# Reading the interface of a minibinder against ribosomal protein bS6

The starting design is a helical minibinder of 63 residues, lying across the strands of small ribosomal subunit protein bS6 from Candidatus Saccharibacteria.

Target sequence: MEYELTVLIHPDLESDLEKPLTKVRELIKSTGGTIKNEDVWGKKKLAYRIKKEDFAVYVCFEVELPADAPLKISNTLNITDEVLRYLLVKVDEKERKALAAAKKNAGEDSEEE

Starting design: SNYMTTREMIRELARQYLKFREDITPENKKALKRFLRDFYEEKGKYDSAVREYIYFFLDLIGP

A model of the two together, with the target as the first chain:
Amino acid sequence: MEYELTVLIHPDLESDLEKPLTKVRELIKSTGGTIKNEDVWGKKKLAYRIKKEDFAVYVCFEVELPADAPLKISNTLNITDEVLRYLLVKVDEKERKALAAAKKNAGEDSEEE
Amino acid sequence: SNYMTTREMIRELARQYLKFREDITPENKKALKRFLRDFYEEKGKYDSAVREYIYFFLDLIGP
């Protein structure tokens, strides 16, 4: 199943980004996941402090995960000091198409009454 | 109007958010919040992943 994972990495690690990224990569792989793409968005100032930090390094992963991996990844990231915040979401084009069709059909049914 | 994949939409949200972080003003904050609302109404409400990223960036913008 396709997922997007965005992580906000501790700014002090910008000079040695391979260390926290290797942690995240190994976590993904240890749950049976596959990394399809990894994109570093850069270091940016935060609007408010997160874990006493004013900056974060943003990194986005495109991953493929088995069904039990997302919960395991989330639980581990929640206790990973190098990661200030994260978002892990399922990417499902089939679900998107079904939701759009359902809303269209509901609107059409209402108009046709 | 133009079709975008889920990943393309996430990348556009990220691009606009990161651009805002380079020039933080009250006017640019309002503009970004309006962009996120319009993007939700136009494209994002039909895509659960895009919806989650809109909420993620709204929270990171701050009050």

The binder's first helix runs from an acidic patch on the target (Glu2, Glu4 and Glu62) toward the target's Trp41 and Tyr58. Its third helix covers target Leu8, Leu87 and Val89, while the loop leading into that helix meets a target helix at Arg96.

All structures and binding effects described here are computational predictions that only experiments could confirm. Each step makes its replacements in the baseline, the best design so far, and is compared with it. Replacements always refer to binder positions.

## Step 1

What does R7T + R21K do to the starting design?

Result: The modelled interface deteriorates, so the starting design remains the baseline. Binder Arg7 forms salt bridges with the acidic patch, and binder Arg21 hydrogen-bonds to the backbone of target Lys45 and Leu46. Threonine lacks arginine's charge and reach, and lysine its broad hydrogen-bonding head. The variant cannot be placed reliably, however, so neither loss is established as the cause.

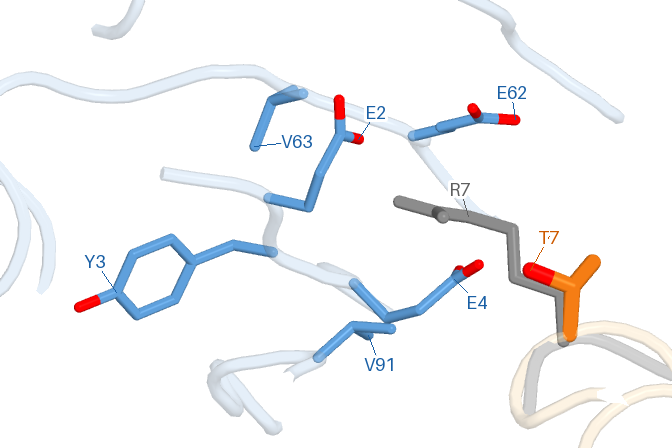
R7T overlaid on the baseline pose near target Glu2, Glu4 and Glu62, with the old side chain gray, the new one orange and target residues blue. Throughout, dashed lines are the polar contacts of just the one model drawn; the description keeps to bonds found in a majority of the models.

## Step 2

How does T6Q + I10T + E52Y fare?

Result: The modelled interface deteriorates sharply, and the variant, whose position is uncertain, is dropped. In the baseline, binder Thr6 hydrogen-bonds to target Glu93 and touches Val91, binder Ile10 rests against target Glu4, and binder Glu52 against target Val89. Changing side-chain size at all these sites may spoil the fit of both contacting helices.

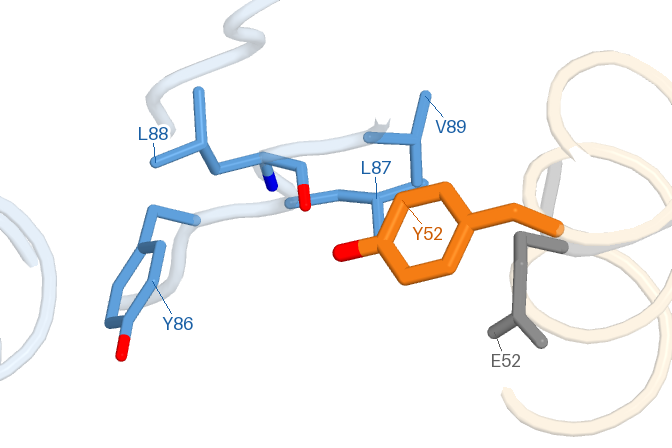
E52Y overlaid on the baseline pose beside target Tyr86, Leu87 and Val89.

## Step 3

What follows from M9N + A49N + F57Y?

Result: The modelled interface deteriorates, and the baseline stays. Binder Met9 lies against target Arg96 and binder Ala49 against target Val89, while binder Phe57 has no lasting contact. Polar asparagine may be a poor substitute at these packing sites, though the variant has no dependable placement to confirm it.

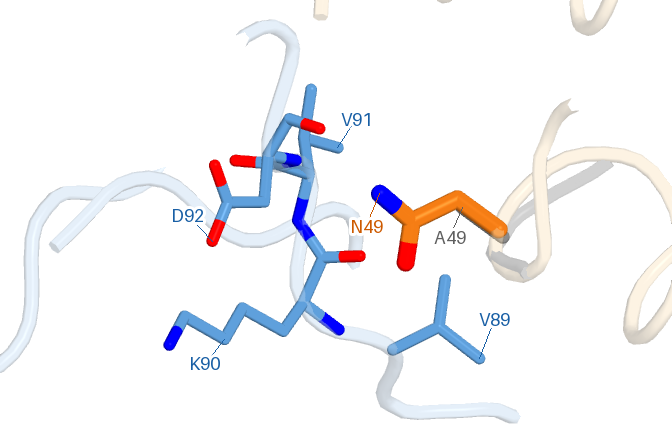
A49N superimposed on the baseline pose near target Val89, Lys90 and Val91.

## Step 4

What is the effect of Y46F + L60Q?

Result: The modelled interface is essentially unchanged, and neither replacement is kept. Binder Phe46 settles against target Leu99, Ala100 and Lys103, on a helix that tyrosine only grazes. Binder Gln60 gives up leucine's contacts with target Leu8 and Arg85 for a hydrogen bond to target Tyr58, which loses touch with binder Leu18. Gains and losses may cancel.

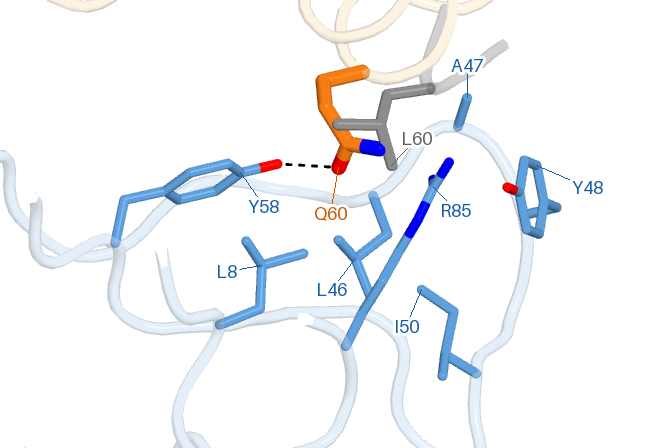
L60Q among target Leu8, Tyr48, Tyr58 and Arg85.

## Step 5

How does Y3L + R7I + R51T compare with the baseline?

Result: The modelled interface holds about level, and the baseline stays. Binder Leu3 loses tyrosine's hydrogen bonds to target Glu93 and Arg96, and binder position 51 has no stable contact either way. Binder Ile7 gives up the salt bridges but lies against target Glu62 and Val91. Those bridges are therefore dispensable in this combination, perhaps because nonpolar packing compensates.

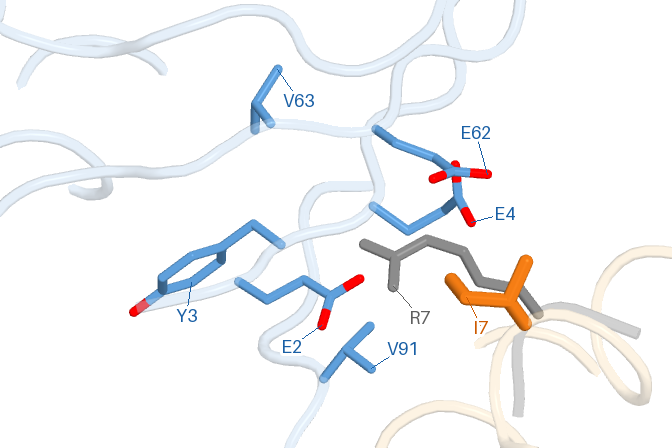
R7I beside target Glu2, Glu4, Glu62 and Val91.

## Step 6

What happens with A14I + L18M + G62Q?

Result: This combination makes the modelled interface deteriorate and is discarded. Binder Ala14 and Leu18 both meet target Trp41, with the leucine also reaching target Lys44 and Tyr58. Binder Gly62 only skims target Tyr48. Reshaping the surface around the tryptophan could disturb the fit, but the variant's placement is too uncertain to tell.

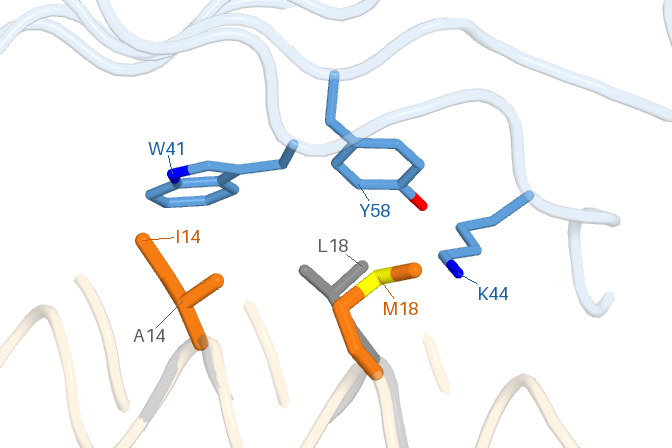
L18M + A14I overlaid on the baseline pose near target Trp41, Lys44 and Tyr58.

## Step 7

What does D47P + Y55D do?

Result: The modelled interface improves greatly, and this variant becomes the baseline. Binder Asp47 forms a salt bridge with target Arg96. Proline loses that bridge but stays against the arginine and also reaches target Leu99. Binder Ser48 gains a backbone hydrogen bond to target Glu95, and binder Ile24 now meets target Lys45.

Proline's ring offers nonpolar surface and restricts the backbone, which may steady the entry into the third helix. Binder position 55 makes no sustained contact before or after, but an indirect contribution is possible, so the credit belongs to the pair.

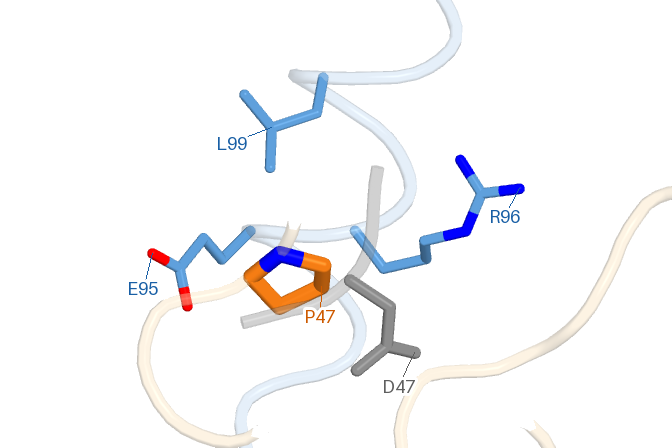
D47P beside target Glu95, Arg96 and Leu99.

## Step 8

How does the design respond to R11F + P47I + D59N?

Result: The modelled interface deteriorates severely, and nothing is carried forward. In the baseline, binder Arg11 forms a salt bridge with target Glu4, and binder Asp59 hydrogen-bonds to target Tyr48. The replacements remove both charges, along with the proline facing target Arg96 and Leu99. Any of these could matter, and the variant gives no trustworthy pose to examine.

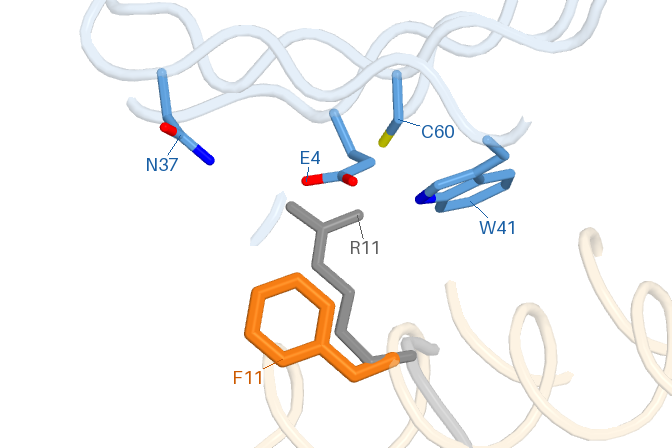
R11F superimposed on the baseline pose near target Glu4, Asn37 and Trp41.

## Step 9

What comes of P47K + A49Q?

Result: Again the modelled interface deteriorates sharply, and the baseline stays. Lysine would bring positive charge to the proline's site beside target Arg96, while glutamine needs more room than alanine against target Val89. Repulsion and crowding are plausible, but remain inferences because the variant's position is unresolved.

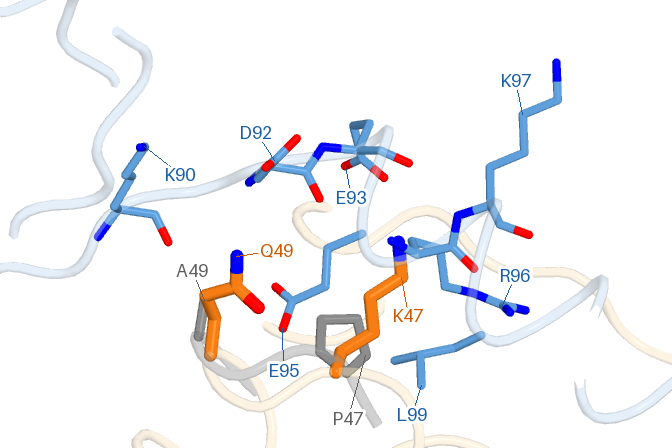
P47K + A49Q overlaid on the baseline pose near target Lys90, Glu95, Arg96 and Leu99.

## Step 10

What is the outcome of L32A + F39K?

Result: The modelled interface improves, and both replacements join the baseline. They sit in the binder's second helix, and neither position holds a target contact before or after. Elsewhere, binder Phe56 gains contact with target Arg85, while binder Tyr3 and Arg21 lose their packing against target Arg96 and Lys44, respectively. These shifts do not clearly explain the gain, which may reflect how the binder's helices settle together.

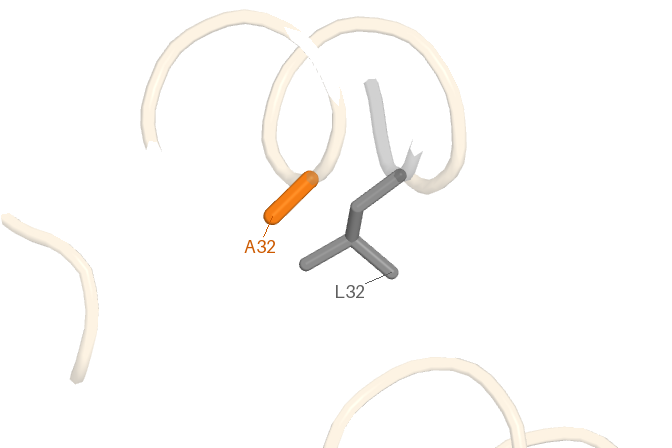
L32A, with no target residue near enough to be drawn.

## Step 11

How does E42K + K45R fare?

Result: Little changes in the modelled interface, so the baseline is retained. Binder loop position 42 has no regular target partner with either residue. Binder Lys45 only brushes target Leu99 and Lys103, whereas arginine rests against Lys103 and makes a backbone hydrogen bond to it. This also brings positive charges together, possibly offsetting the added contact.

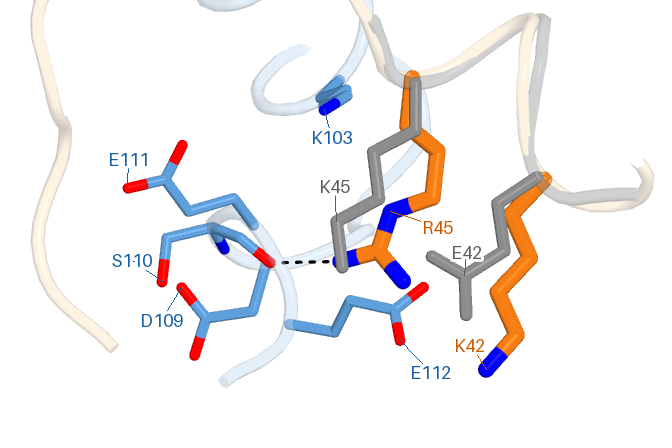
K45R + E42K with target Lys103, Asp109, Glu111 and Glu112.

## Step 12

What happens with T5K + R7K + F56W?

Result: The modelled interface deteriorates greatly, and the variant is set aside without a reliable placement. Binder Phe56 fits against target Leu8, Arg85, Tyr86 and Leu87, where tryptophan may be too large. Lysine may also reproduce binder Arg7's contacts imperfectly. Binder Thr5 is at the fringe of the interface, but its role cannot be separated from the others.

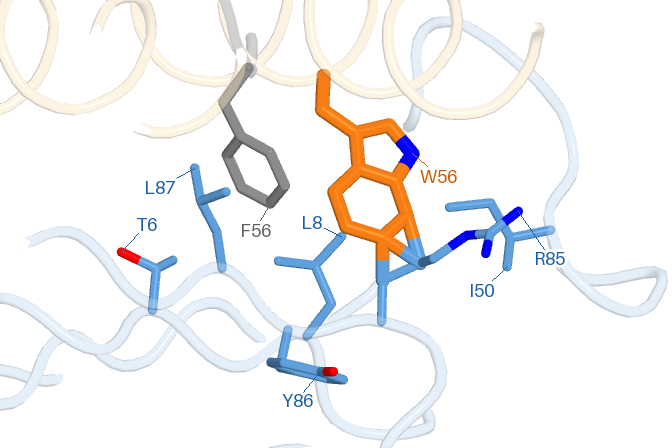
F56W among target Leu8, Arg85, Tyr86 and Leu87.

## Step 13

What does A32L + K45R + P47N do?

Result: The modelled interface deteriorates, leaving the baseline in place. Binder Asn47 loses proline's contacts with target Arg96 and Leu99, and binder Ser48 loses its backbone hydrogen bond to target Glu95. Binder Leu32 and Arg45 hold no target contact. New bonds from binder Asp59 to target Tyr48 and Arg85 apparently fail to compensate. This fits a useful role for proline, although A32L also undoes part of step 10.

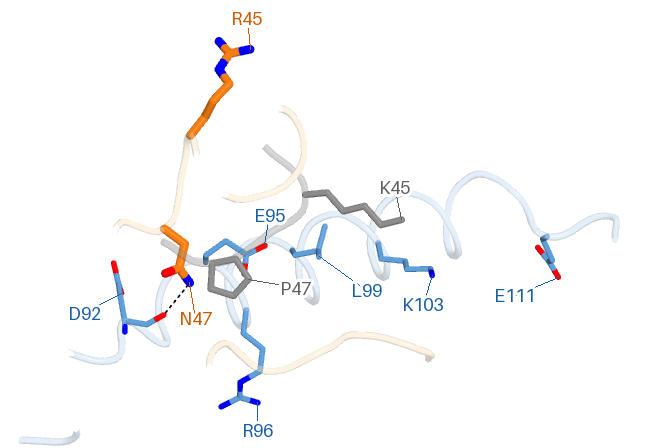
P47N + K45R near target Glu95, Arg96, Leu99 and Lys103.

## Step 14

What follows from T5G + R11H + L60F?

Result: The modelled interface deteriorates markedly, and the replacements are dropped. Histidine is shorter than arginine and mostly neutral, so it is unlikely to keep binder Arg11's bridge to target Glu4. Phenylalanine may crowd binder Leu60's site against target Leu8, and glycine may loosen the opening loop. With the variant's pose in doubt, these remain possibilities.

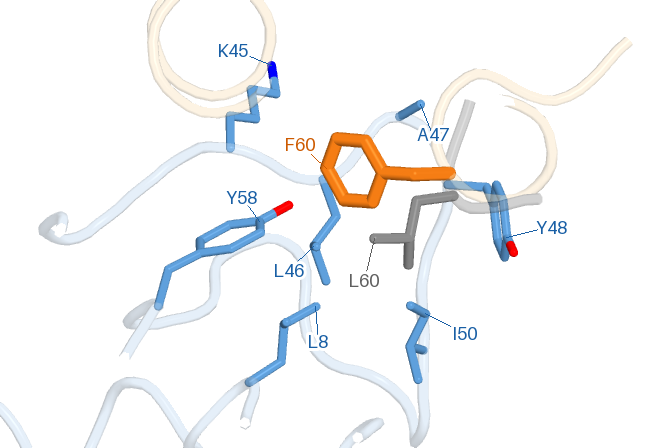
L60F superimposed on the baseline pose near target Leu8, Tyr48 and Tyr58.

## Step 15

How does R7K + Y53K compare with the baseline?

Result: With this pair the modelled interface deteriorates, and the baseline stays. Binder Lys7 keeps salt bridges to target Glu2 and Glu62, but loses the one to Glu4 and the hydrogen bond to target Tyr3's backbone. Binder Lys53 pairs with target Glu4 and still hydrogen-bonds to target Thr6. Of tyrosine's packing against target Glu4, Thr6, Leu87 and Val89, however, only that with Leu87 remains. Charge pairing may be a poor exchange for a broad aromatic surface.

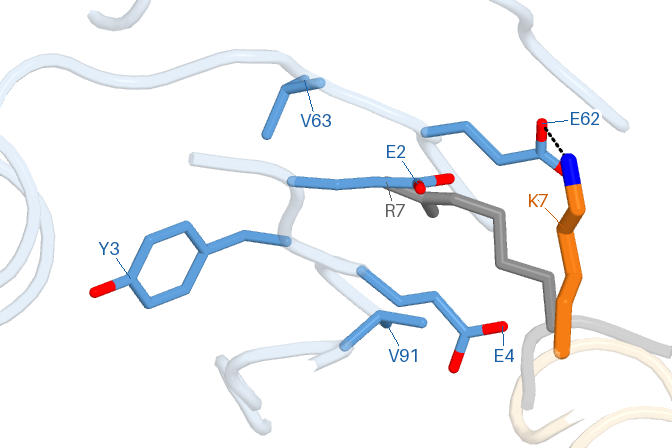
R7K beside target Glu2, Tyr3, Glu4 and Glu62.

## Step 16

What is the effect of A14R + S48K?

Result: The modelled interface deteriorates steeply, and neither replacement is kept. Binder Arg14 retains alanine's contact with target Trp41 and adds target Cys60. Binder Lys48 keeps the backbone hydrogen bond to target Glu95 but loses serine's side-chain bond, and binder Pro47 parts from target Leu99. A poorer fit against the target helix is plausible, though arginine's bulk may also contribute.

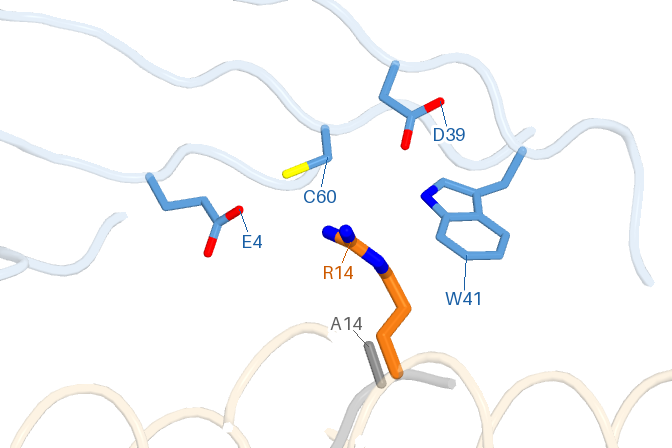
A14R near target Glu4, Asp39, Trp41 and Cys60.

## Step 17

What comes of K45E + A49V?

Result: The modelled interface deteriorates greatly, so the baseline stands. Binder Glu45, like lysine, only grazes target Leu99 and Lys103. Binder Val49 extends alanine's contact with target Val89 to Lys90 and Val91. Farther away, binder Arg21 gains target Lys44 and Leu46, while binder Phe56 loses target Arg85. The contacts do not explain so large a decline, though branched valine might shift a closely seated helix.

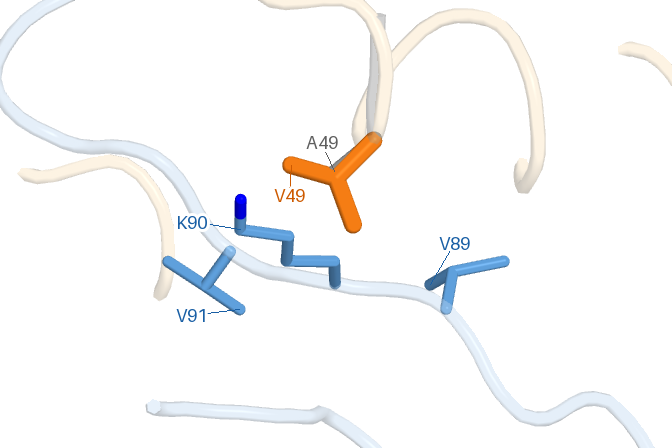
A49V against target Val89, Lys90 and Val91.

## Step 18

How does the design respond to I10L + I24G?

Result: The modelled interface deteriorates, and the pair is discarded. Binder Leu10 meets target Glu4 as isoleucine does, but binder Gly24 loses most of the contact with target Lys45. Binder Phe56 also leaves target Arg85. Removing the loop's side chain may cost both packing and rigidity, although leucine's different shape could matter too.

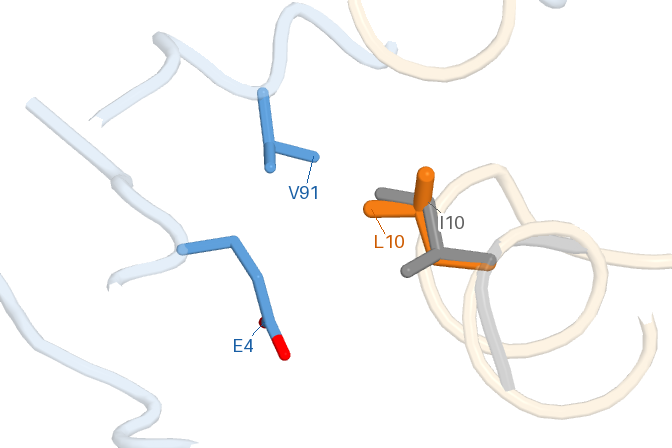
I10L beside target Glu4 and Val91.

## Step 19

What does R21L + E42K + K45R do?

Result: The modelled interface improves, and all three replacements enter the baseline. Binder Arg21 touches target Ala47, whereas leucine has no lasting target contact and binder Ile24 now meets that alanine. Binder Arg15 gains contact with target Trp41 as binder Ala14 loses it. Binder Lys42 remains unengaged, and binder Arg45 sits near the like charge of target Lys103.

Because E42K + K45R makes little difference to the same baseline in step 11, R21L appears decisive, at least alongside that pair. Its benefit may come from letting nearby residues settle differently.

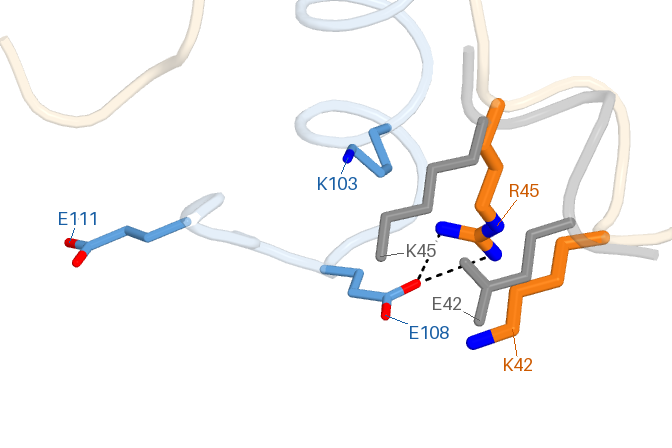
K45R + E42K with target Lys103, Glu108 and Glu111.

## The resulting design and what the target favors

The best design overall comes from step 19. It carries R21L + L32A + F39K + E42K + K45R + D47P + Y55D, and its confidently modelled interface improves greatly on the start.

Final design: SNYMTTREMIRELARQYLKFLEDITPENKKAAKRFLRDKYEKKGRYPSAVREYIDFFLDLIGP

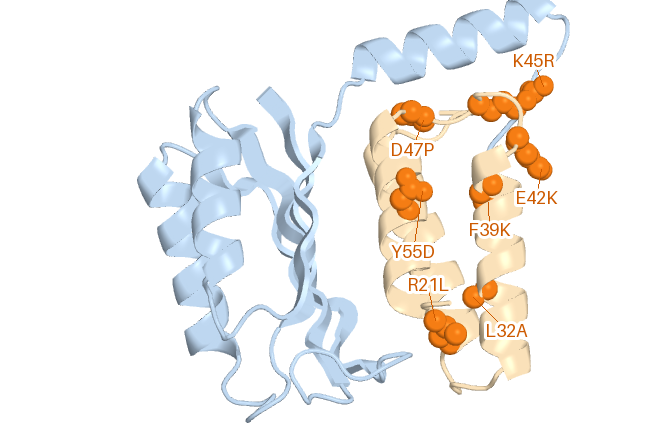
The whole final complex, with the target pale blue, the binder pale orange and side chains that differ from the start shown as orange spheres.

Along the binder's first helix, the predictions favor positive charge facing the target's acidic strands: binder Arg7 toward Glu2, Glu4 and Glu62, and binder Arg11 toward Glu4 and Asp39. Isoleucine at position 7 is nevertheless tolerated in one combination. Binder Thr6 supplies hydrogen bonds to target Glu93, while nonpolar binder Leu18 covers target Trp41 and Tyr58, and binder Ile24 covers target Lys45 and Ala47.

On the third helix, they favor aromatic Tyr53 and Phe56, flanked by small Ala49 and aliphatic Leu60, over the target's Leu8, Leu87 and Val89. At that helix's entrance, rigid binder Pro47 suits target Arg96 and Leu99, and short, polar binder Ser48 suits target Glu95.

The predictions disfavor variants that enlarge binder positions 14, 48, 49 or 56, or that remove binder Arg11, Ile24, Pro47 or Tyr53, although each warning rests on combined replacements. Added contacts alone are a poor guide, and positions with no lasting target contact, such as 21, 32 and 39 in the final binder, also deserve attention when seeking better predicted binding.